# Changes to an antibody Fv against a PKD domain-containing protein

Target, a PKD domain-containing protein from uncultured Methanospirillum sp.: MIITGIIPSPTPTPVPGEITAAFSADRRSGSAPIQVSFVDQSTGNPTSWVWNLGDGNTSTTRNVTHLYTTQGTYSVGLIVQNSASSGSIEKNGYITVT

Starting Fv, with heavy (H:) and light (L:) chains each numbered sequentially: VH: EVKLVESGGGLVAPGGSLKLSCAASGFTTNNYGMSWVRQTPEKRLEWVAYIKGDGSEKYYPDTVKGRFTISRDNAKNTLYLQMSSLKSEDTAIYYCIREELFTYYWGQGTTLTVSS VL: DVLMTQTPLSLPVSLGDQASISCRSSQTFPSSKARIPLEWYLQKPGQSPKLLIYRVSIRASGVPDRFSGSGSGTDFTLKISRVEAEDLGVYYCFQSEHIPFTFGGGTKLEIK

Predicted starting complex, target first:
Amino acid sequence: MIITGIIPSPTPTPVPGEITAAFSADRRSGSAPIQVSFVDQSTGNPTSWVWNLGDGNTSTTRNVTHLYTTQGTYSVGLIVQNSASSGSIEKNGYITVT
Amino acid sequence: EVKLVESGGGLVAPGGSLKLSCAASGFTTNNYGMSWVRQTPEKRLEWVAYIKGDGSEKYYPDTVKGRFTISRDNAKNTLYLQMSSLKSEDTAIYYCIREELFTYYWGQGTTLTVSS
Amino acid sequence: DVLMTQTPLSLPVSLGDQASISCRSSQTFPSSKARIPLEWYLQKPGQSPKLLIYRVSIRASGVPDRFSGSGSGTDFTLKISRVEAEDLGVYYCFQSEHIPFTFGGGTKLEIK
Repeated sequence: MIITGIIPSPTPTPVPGEITAAFSADRRSGSAPIQVSFVDQSTGNPTSWVWNLGDGNTSTTRNVTHLYTTQGTYSVGLIVQNSASSGSIEKNGYITVT
Repeated sequence: EVKLVESGGGLVAPGGSLKLSCAASGFTTNNYGMSWVRQTPEKRLEWVAYIKGDGSEKYYPDTVKGRFTISRDNAKNTLYLQMSSLKSEDTAIYYCIREELFTYYWGQGTTLTVSS
Repeated sequence: DVLMTQTPLSLPVSLGDQASISCRSSQTFPSSKARIPLEWYLQKPGQSPKLLIYRVSIRASGVPDRFSGSGSGTDFTLKISRVEAEDLGVYYCFQSEHIPFTFGGGTKLEIK
């Protein structure tokens, strides 16, 4: 007899610890237009992400690749969350587009 | 040190028009969204207009749609609110608001009184 | 329009009390708190509103840890664990998920 309706138990929810937001980018400056890839480096097992890319654009993906088309200096922010806590990080003037 | 300074408020008869200005300084870019929010004499806060950082999108509640126009001049770091067909219920303190990342900066407000 | 209903309208307290303010929306928000653009503001007499909490539960810079925000779906709460004199004023919740963006009606925190 083959039992095909068994749903695996959910992975136990980790005990929520302090969440710490962190990220890096593959580059911080260049001539317009410049493509920048941002990588989540947060700890504390985040389950959701909100990026502010500093030019009026946002993203909810874990990692984001973004094209900056206008000269300027852009701050970049990330909010991360798990079931119990949230963390944020803001990097002022992080991207320079010439 | 960021600043938002509203101006152009005053006393206007019903049916009149007025243009508010907001001078923004201390910001390093001009690509953030901006809003106008008003506070009535009863202390209720009402969102009035939003404009995207590049000026490409504008939004209004039905209460002011067709009568109010938000605009911005990013070269001058200035936000505007053109108001027409003013009514007594438009009497309020008008605040200029600028988002930056996940926070919002508010000016001190400018007062519009619409009265006969 | 999303209606944001705050309760109570007036909250008399003694200094050192715990205070709790409710904000209920007429429409639901995303399940992830980081995606819910729900904010709390304090307006002290003669001042413009100041941001306390954003994204449901994140304290703005410089906001004491006696302030905490929580909630999901349609029900959101601001708590103050020990009220101090500087906390007195009018509290507003605000949503910017649904156009038109809307504020709650306000809760006045005052000494009884």

All structures and binding effects described here were predicted by computation, not measured.

## 1. L:A34Y

In CDR-L1, L:A34 rested against target Q81 and hydrogen-bonded to it through the backbone. The L:A34Y mutant was predicted to bind less tightly than the starting design. No reliable pose emerged, so crowding by the large ring was only a possible explanation.

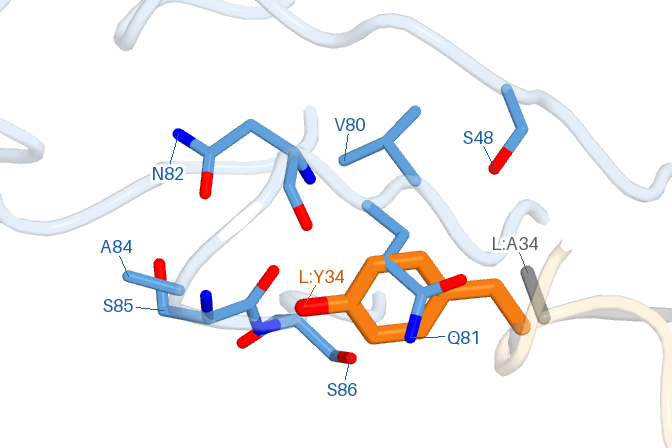
L:A34Y overlaid on the earlier pose near target S48, V80 and Q81, with the old side chain gray, the new one orange and target residues blue. Throughout, dashed lines are the polar contacts of just the one model drawn; a bond that most other predictions lack is treated as absent in the text.

## 2. L:A34I

The same alanine, in contact with target Q81, became isoleucine. With L:A34I, the modelled association seemed to improve, and the change was kept. Isoleucine retained the backbone bond and packed across target strand residues S48, W49, V50, I79, V80 and Q81. A medium-sized, branched hydrophobe probably filled space that alanine left empty and tyrosine could not fit.

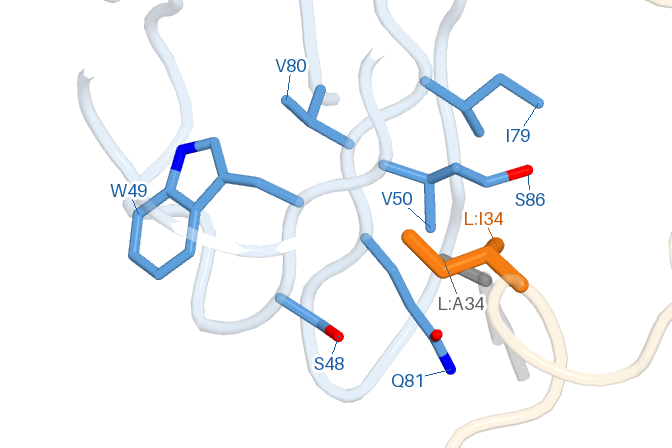
L:A34I with target S48 to V50 and I79 to Q81.

## 3. L:R35Q

Next along CDR-L1, L:R35 lay against target T60. There was reason to expect stronger binding from L:R35Q, which joined the best design so far. Glutamine kept the T60 contact and added a hydrogen bond to the backbone of target W49. That amide bond plausibly outweighed the loss of packing between H:F102 and target E90.

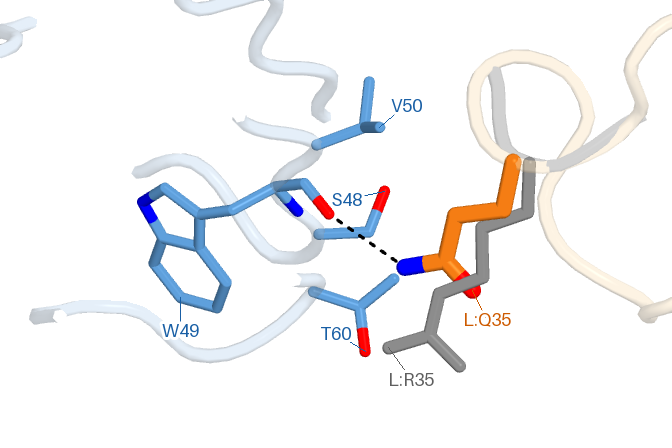
L:R35Q with target W49 and T60.

## 4. L:I34A

This change returned L:I34, which spanned the target strands around V50 and I79, to alanine. The mutant was expected to bind far less tightly than the best design so far, so isoleucine stayed. Alanine reached only target Q81, and L:Q35 lost its bond to target W49, although L:Y54 and L:I58 gained packing. Isoleucine may therefore have also held its neighbour in place.

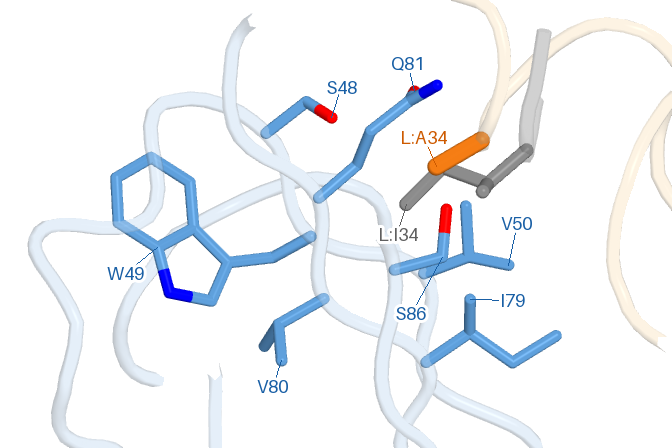
L:I34A with target V50, I79 and Q81.

## 5. H:N30G

H:N30, in CDR-H1, had no lasting contact with the target. With H:N30G, the computed association seemed to deteriorate, and the change was dropped. Glycine gained a backbone-to-backbone hydrogen bond with target T73, so the contacts did not explain the decline. Added loop flexibility was one possible cost.

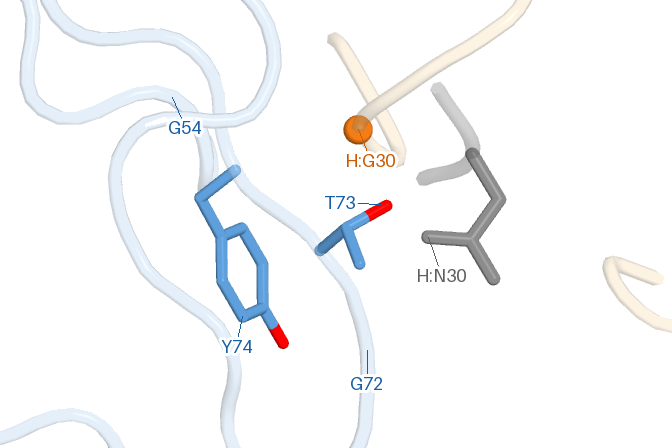
H:N30G with target T73 and Y74.

## 6. L:Q35N

L:Q35 bonded to the backbone of target W49 and leaned on target T60. There was reason to expect that shortening it to asparagine would weaken binding, and glutamine was retained. Asparagine only grazed target W49, V50 and T60. With one methylene fewer, the amide apparently fell short of its backbone partner.

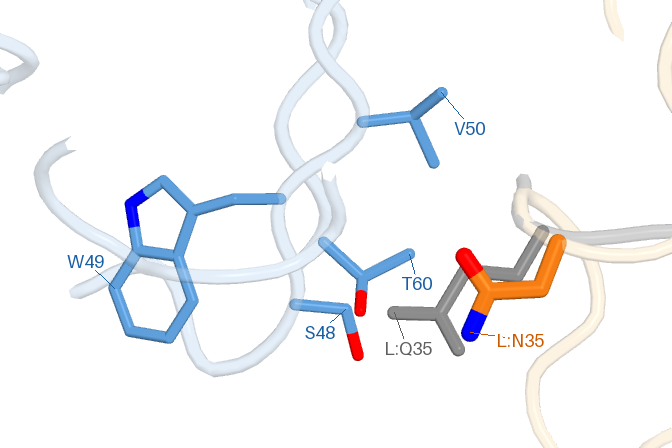
L:Q35N with target W49, V50 and T60.

## 7. H:N30R

Arginine replaced H:N30, which lacked a steady partner on the target. The mutant was predicted to bind less tightly than the best design so far and was set aside. Arginine found no partner either. H:F102 regained target E90, but the hydrogen bonds from H:Y32 to target S75 and from L:Q35 to target W49 disappeared. As with glycine, an indirect effect on loop shape was plausible.

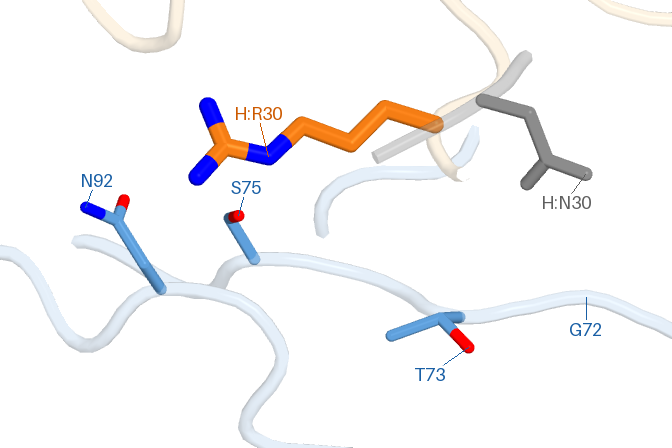
H:N30R with target T73, S75 and N92.

## 8. H:D54T

In CDR-H2, H:D54 only brushed target loop residue T70. With H:D54T, the predicted association seemed to hold, and aspartate was left in place. Threonine made glancing contact with target D55 and T70, suggesting a peripheral site where the negative charge mattered little.

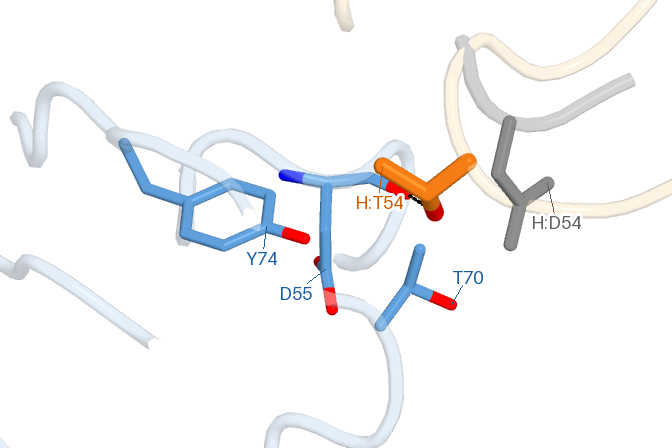
H:D54T with target D55 and T70.

## 9. L:R55L

L:R55, in CDR-L2, made faint contact with target V50 and I79. There was reason to expect much weaker binding from L:R55L, which was discarded. The mutant could not be placed with confidence, and arginine's sparse contacts did not account for so large a loss. It may have supported the surrounding binder loops.

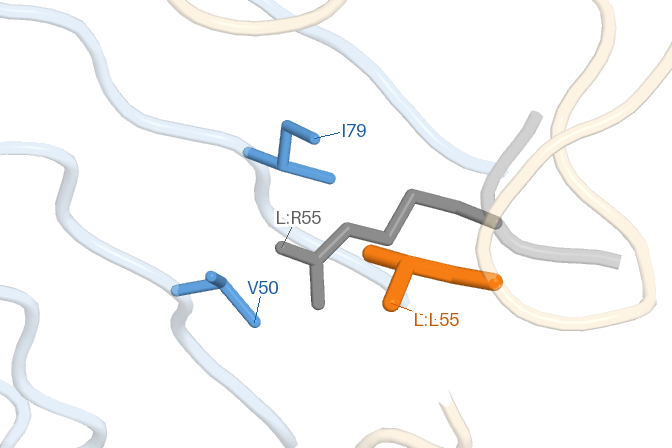
L:R55L with target V50 and I79.

## 10. H:Y32A

H:Y32, in CDR-H1, hydrogen-bonded to target S75. The H:Y32A mutant was expected to bind more tightly than the best design so far and took its place. Alanine itself scarcely met target G54, but the H:T28 backbone now bonded to target T73, H:T29 packed against target Y74, and H:K52 bonded to target N57. Removing the ring probably let the heavy-chain loops settle more closely.

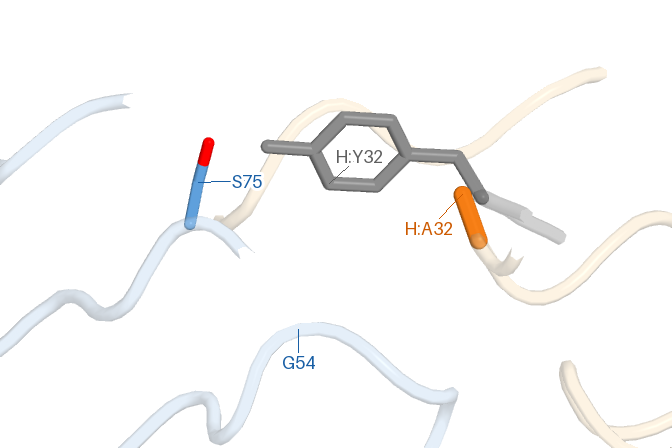
H:Y32A with target G54 and S75.

## 11. H:K52H

In CDR-H2, H:K52 lay along target loop residue N57 and hydrogen-bonded to it. With H:K52H, the modelled association seemed to deteriorate sharply, so lysine stayed. No dependable pose was found. Histidine, shorter and mostly uncharged, presumably could not stand in for a long, flexible hydrogen-bond donor.

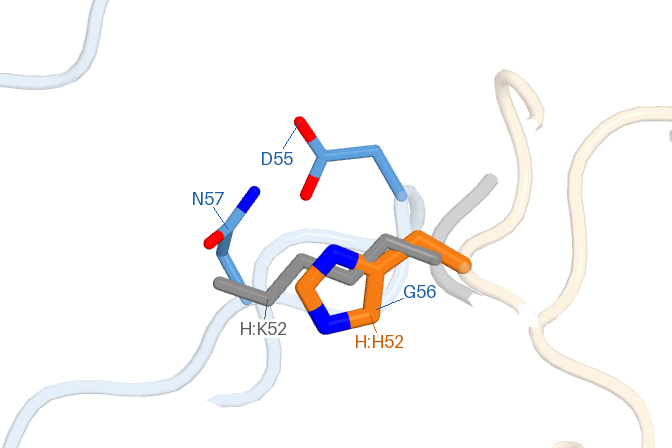
H:K52H with target D55, G56 and N57.

## 12. H:L101A

H:L101, in CDR-H3, nestled among target N52, S75, V76, G77 and E90, with its backbone bonded to N52. There was reason to expect that H:L101A would make binding far weaker, and it was not kept. The binding geometry became uncertain. A methyl group was probably too small to cover the surface that leucine had buried.

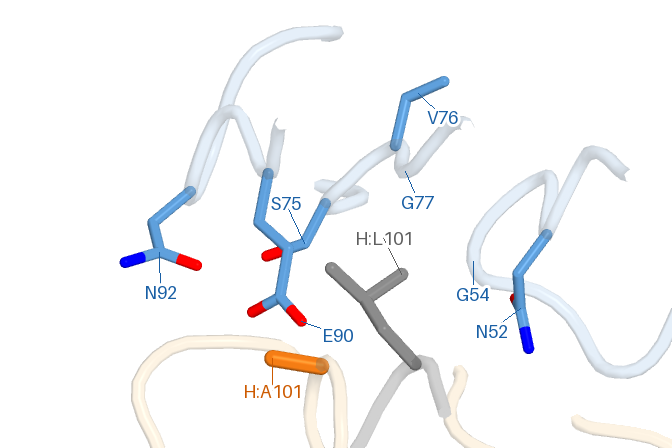
H:L101A overlaid on the earlier pose, with target N52, S75, V76 and E90.

## 13. H:F102P

The adjacent H:F102 covered target strand residues V50 to N52 and G77 to I79. The H:F102P mutant was predicted to bind much less tightly than the best design so far and was dropped. It gave no trustworthy pose. Proline removed the aromatic surface and restricted the backbone, and either effect could have unseated CDR-H3.

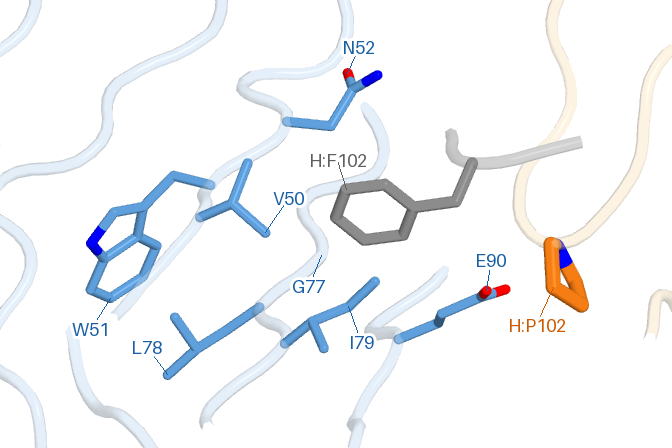
H:F102P overlaid on the earlier pose, with target V50 to N52 and G77 to I79.

## 14. H:T29H

In CDR-H1, H:T29 sat against target T73 and Y74. With H:T29H, the computed association seemed to worsen, and threonine remained. Histidine only skimmed target T73 and S75. CDR-H2 also lost H:K52 packing against target N57, along with the bonds from H:G53 to target D55 and from H:D54 to target T69. The larger ring may have displaced both loops.

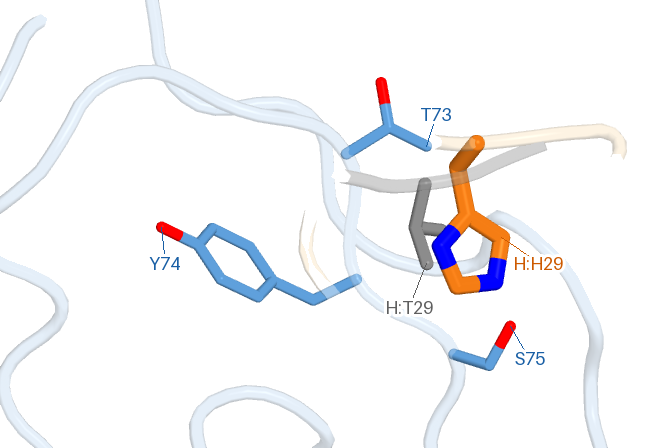
H:T29H with target T73, Y74 and S75.

## 15. H:T29D

The same threonine, packed against target T73 and Y74, became aspartate. There was reason to expect far weaker binding, and the change was rejected. Aspartate touched only Y74, while H:F102 lost contact with target V50 and W51. Like histidine, aspartate probably missed threonine's compact, branched fit, and partly burying a charge may have added to the cost.

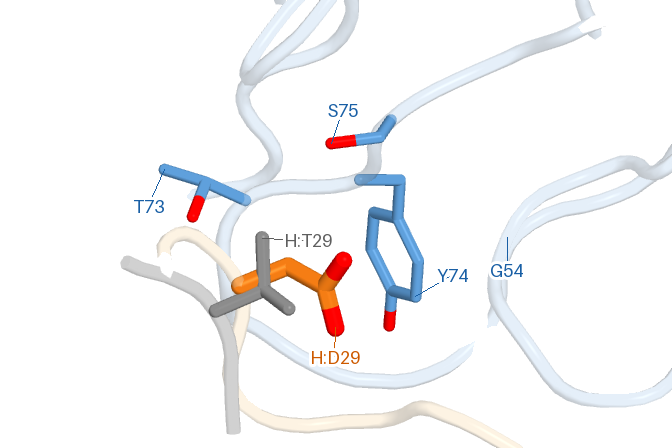
H:T29D with target T73 and Y74.

## 16. H:D54Y

By this stage H:D54 formed a hydrogen bond with target T69. The H:D54Y mutant was expected to bind about as well as the best design so far and was not adopted. Tyrosine exchanged that bond for packing against target T70, apparently an even trade at a site that had also tolerated threonine.

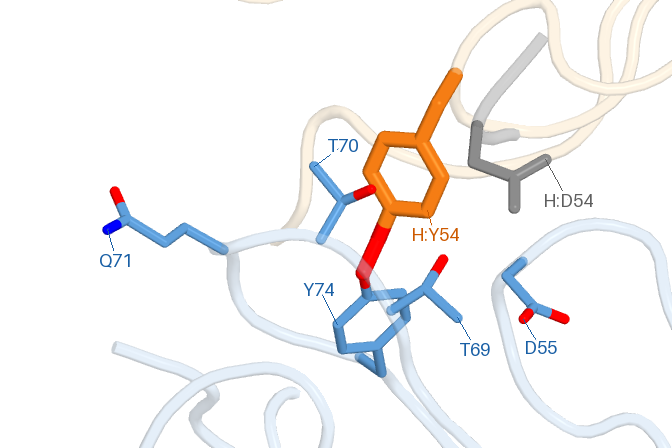
H:D54Y with target T69 and T70.

## 17. L:I58F

L:I58, in CDR-L2, rested on target I79. With L:I58F, the predicted association seemed to improve, and the change was carried forward. Phenylalanine reached target S86 as well as I79. Elsewhere, H:E99 gained a hydrogen bond to target N52, while H:F102 lost contact with target W51. The broader ring likely covered this strand surface more fully.

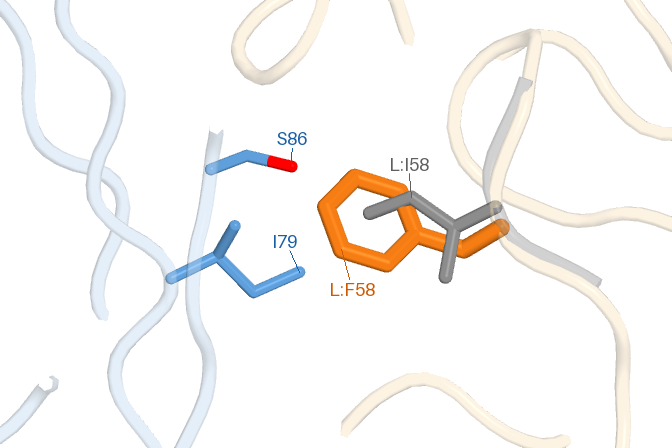
L:I58F with target I79 and S86.

## 18. L:Q35Y

Tyrosine replaced L:Q35, which touched target T60 and bonded to the target W49 backbone. There was reason to expect much weaker binding, so glutamine stayed. The ring packed against target S48, V50 and T60 but lacked the hydrogen bond. Packing was also lost between H:K52 and target N57 and between H:F102 and target V50, suggesting that the bulk had shifted the Fv.

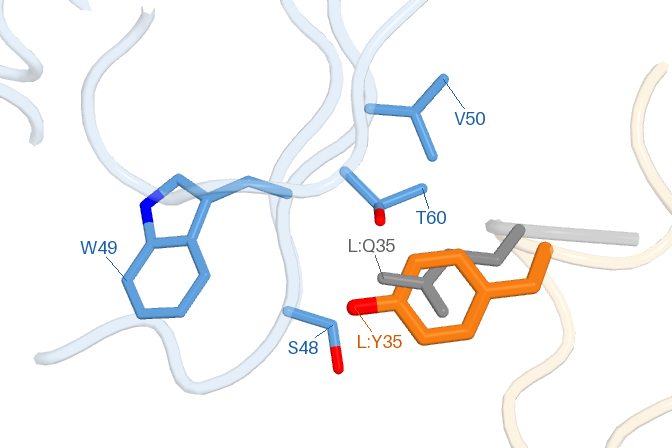
L:Q35Y with target S48, W49, V50 and T60.

## The best design and what the target favored

The best design overall carried H:Y32A + L:A34I + L:R35Q + L:I58F. It had a confidently modelled interface and was predicted to bind far more tightly than the starting Fv.

Final sequence: VH: EVKLVESGGGLVAPGGSLKLSCAASGFTTNNAGMSWVRQTPEKRLEWVAYIKGDGSEKYYPDTVKGRFTISRDNAKNTLYLQMSSLKSEDTAIYYCIREELFTYYWGQGTTLTVSS VL: DVLMTQTPLSLPVSLGDQASISCRSSQTFPSSKIQIPLEWYLQKPGQSPKLLIYRVSFRASGVPDRFSGSGSGTDFTLKISRVEAEDLGVYYCFQSEHIPFTFGGGTKLEIK

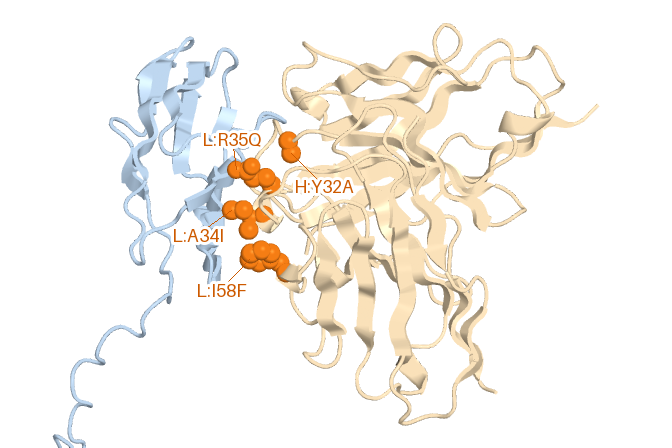
The whole final complex, with the target pale blue, the binder pale orange and the changed side chains as orange spheres.

The predictions favored hydrophobic cover over the target strands around V50, N52 and I79: leucine at H:101, phenylalanine at H:102 and L:58, and a medium-sized, branched isoleucine at L:34. Around that patch they favored polar side chains with enough reach, namely glutamine at L:35 for the target W49 backbone and lysine at H:52 for target N57. CDR-H1 did best with compact threonine at H:29 and small alanine at H:32, while H:54 tolerated varied chemistry.

The predictions argued against trimming the hydrophobic anchors, putting proline at H:102, shortening L:Q35 or H:K52, placing rings at L:34, L:35 or H:29, and adding an acid at H:29. They also favored keeping H:N30 and L:R55, whose replacements weakened computed binding even though these residues had little direct contact with the target.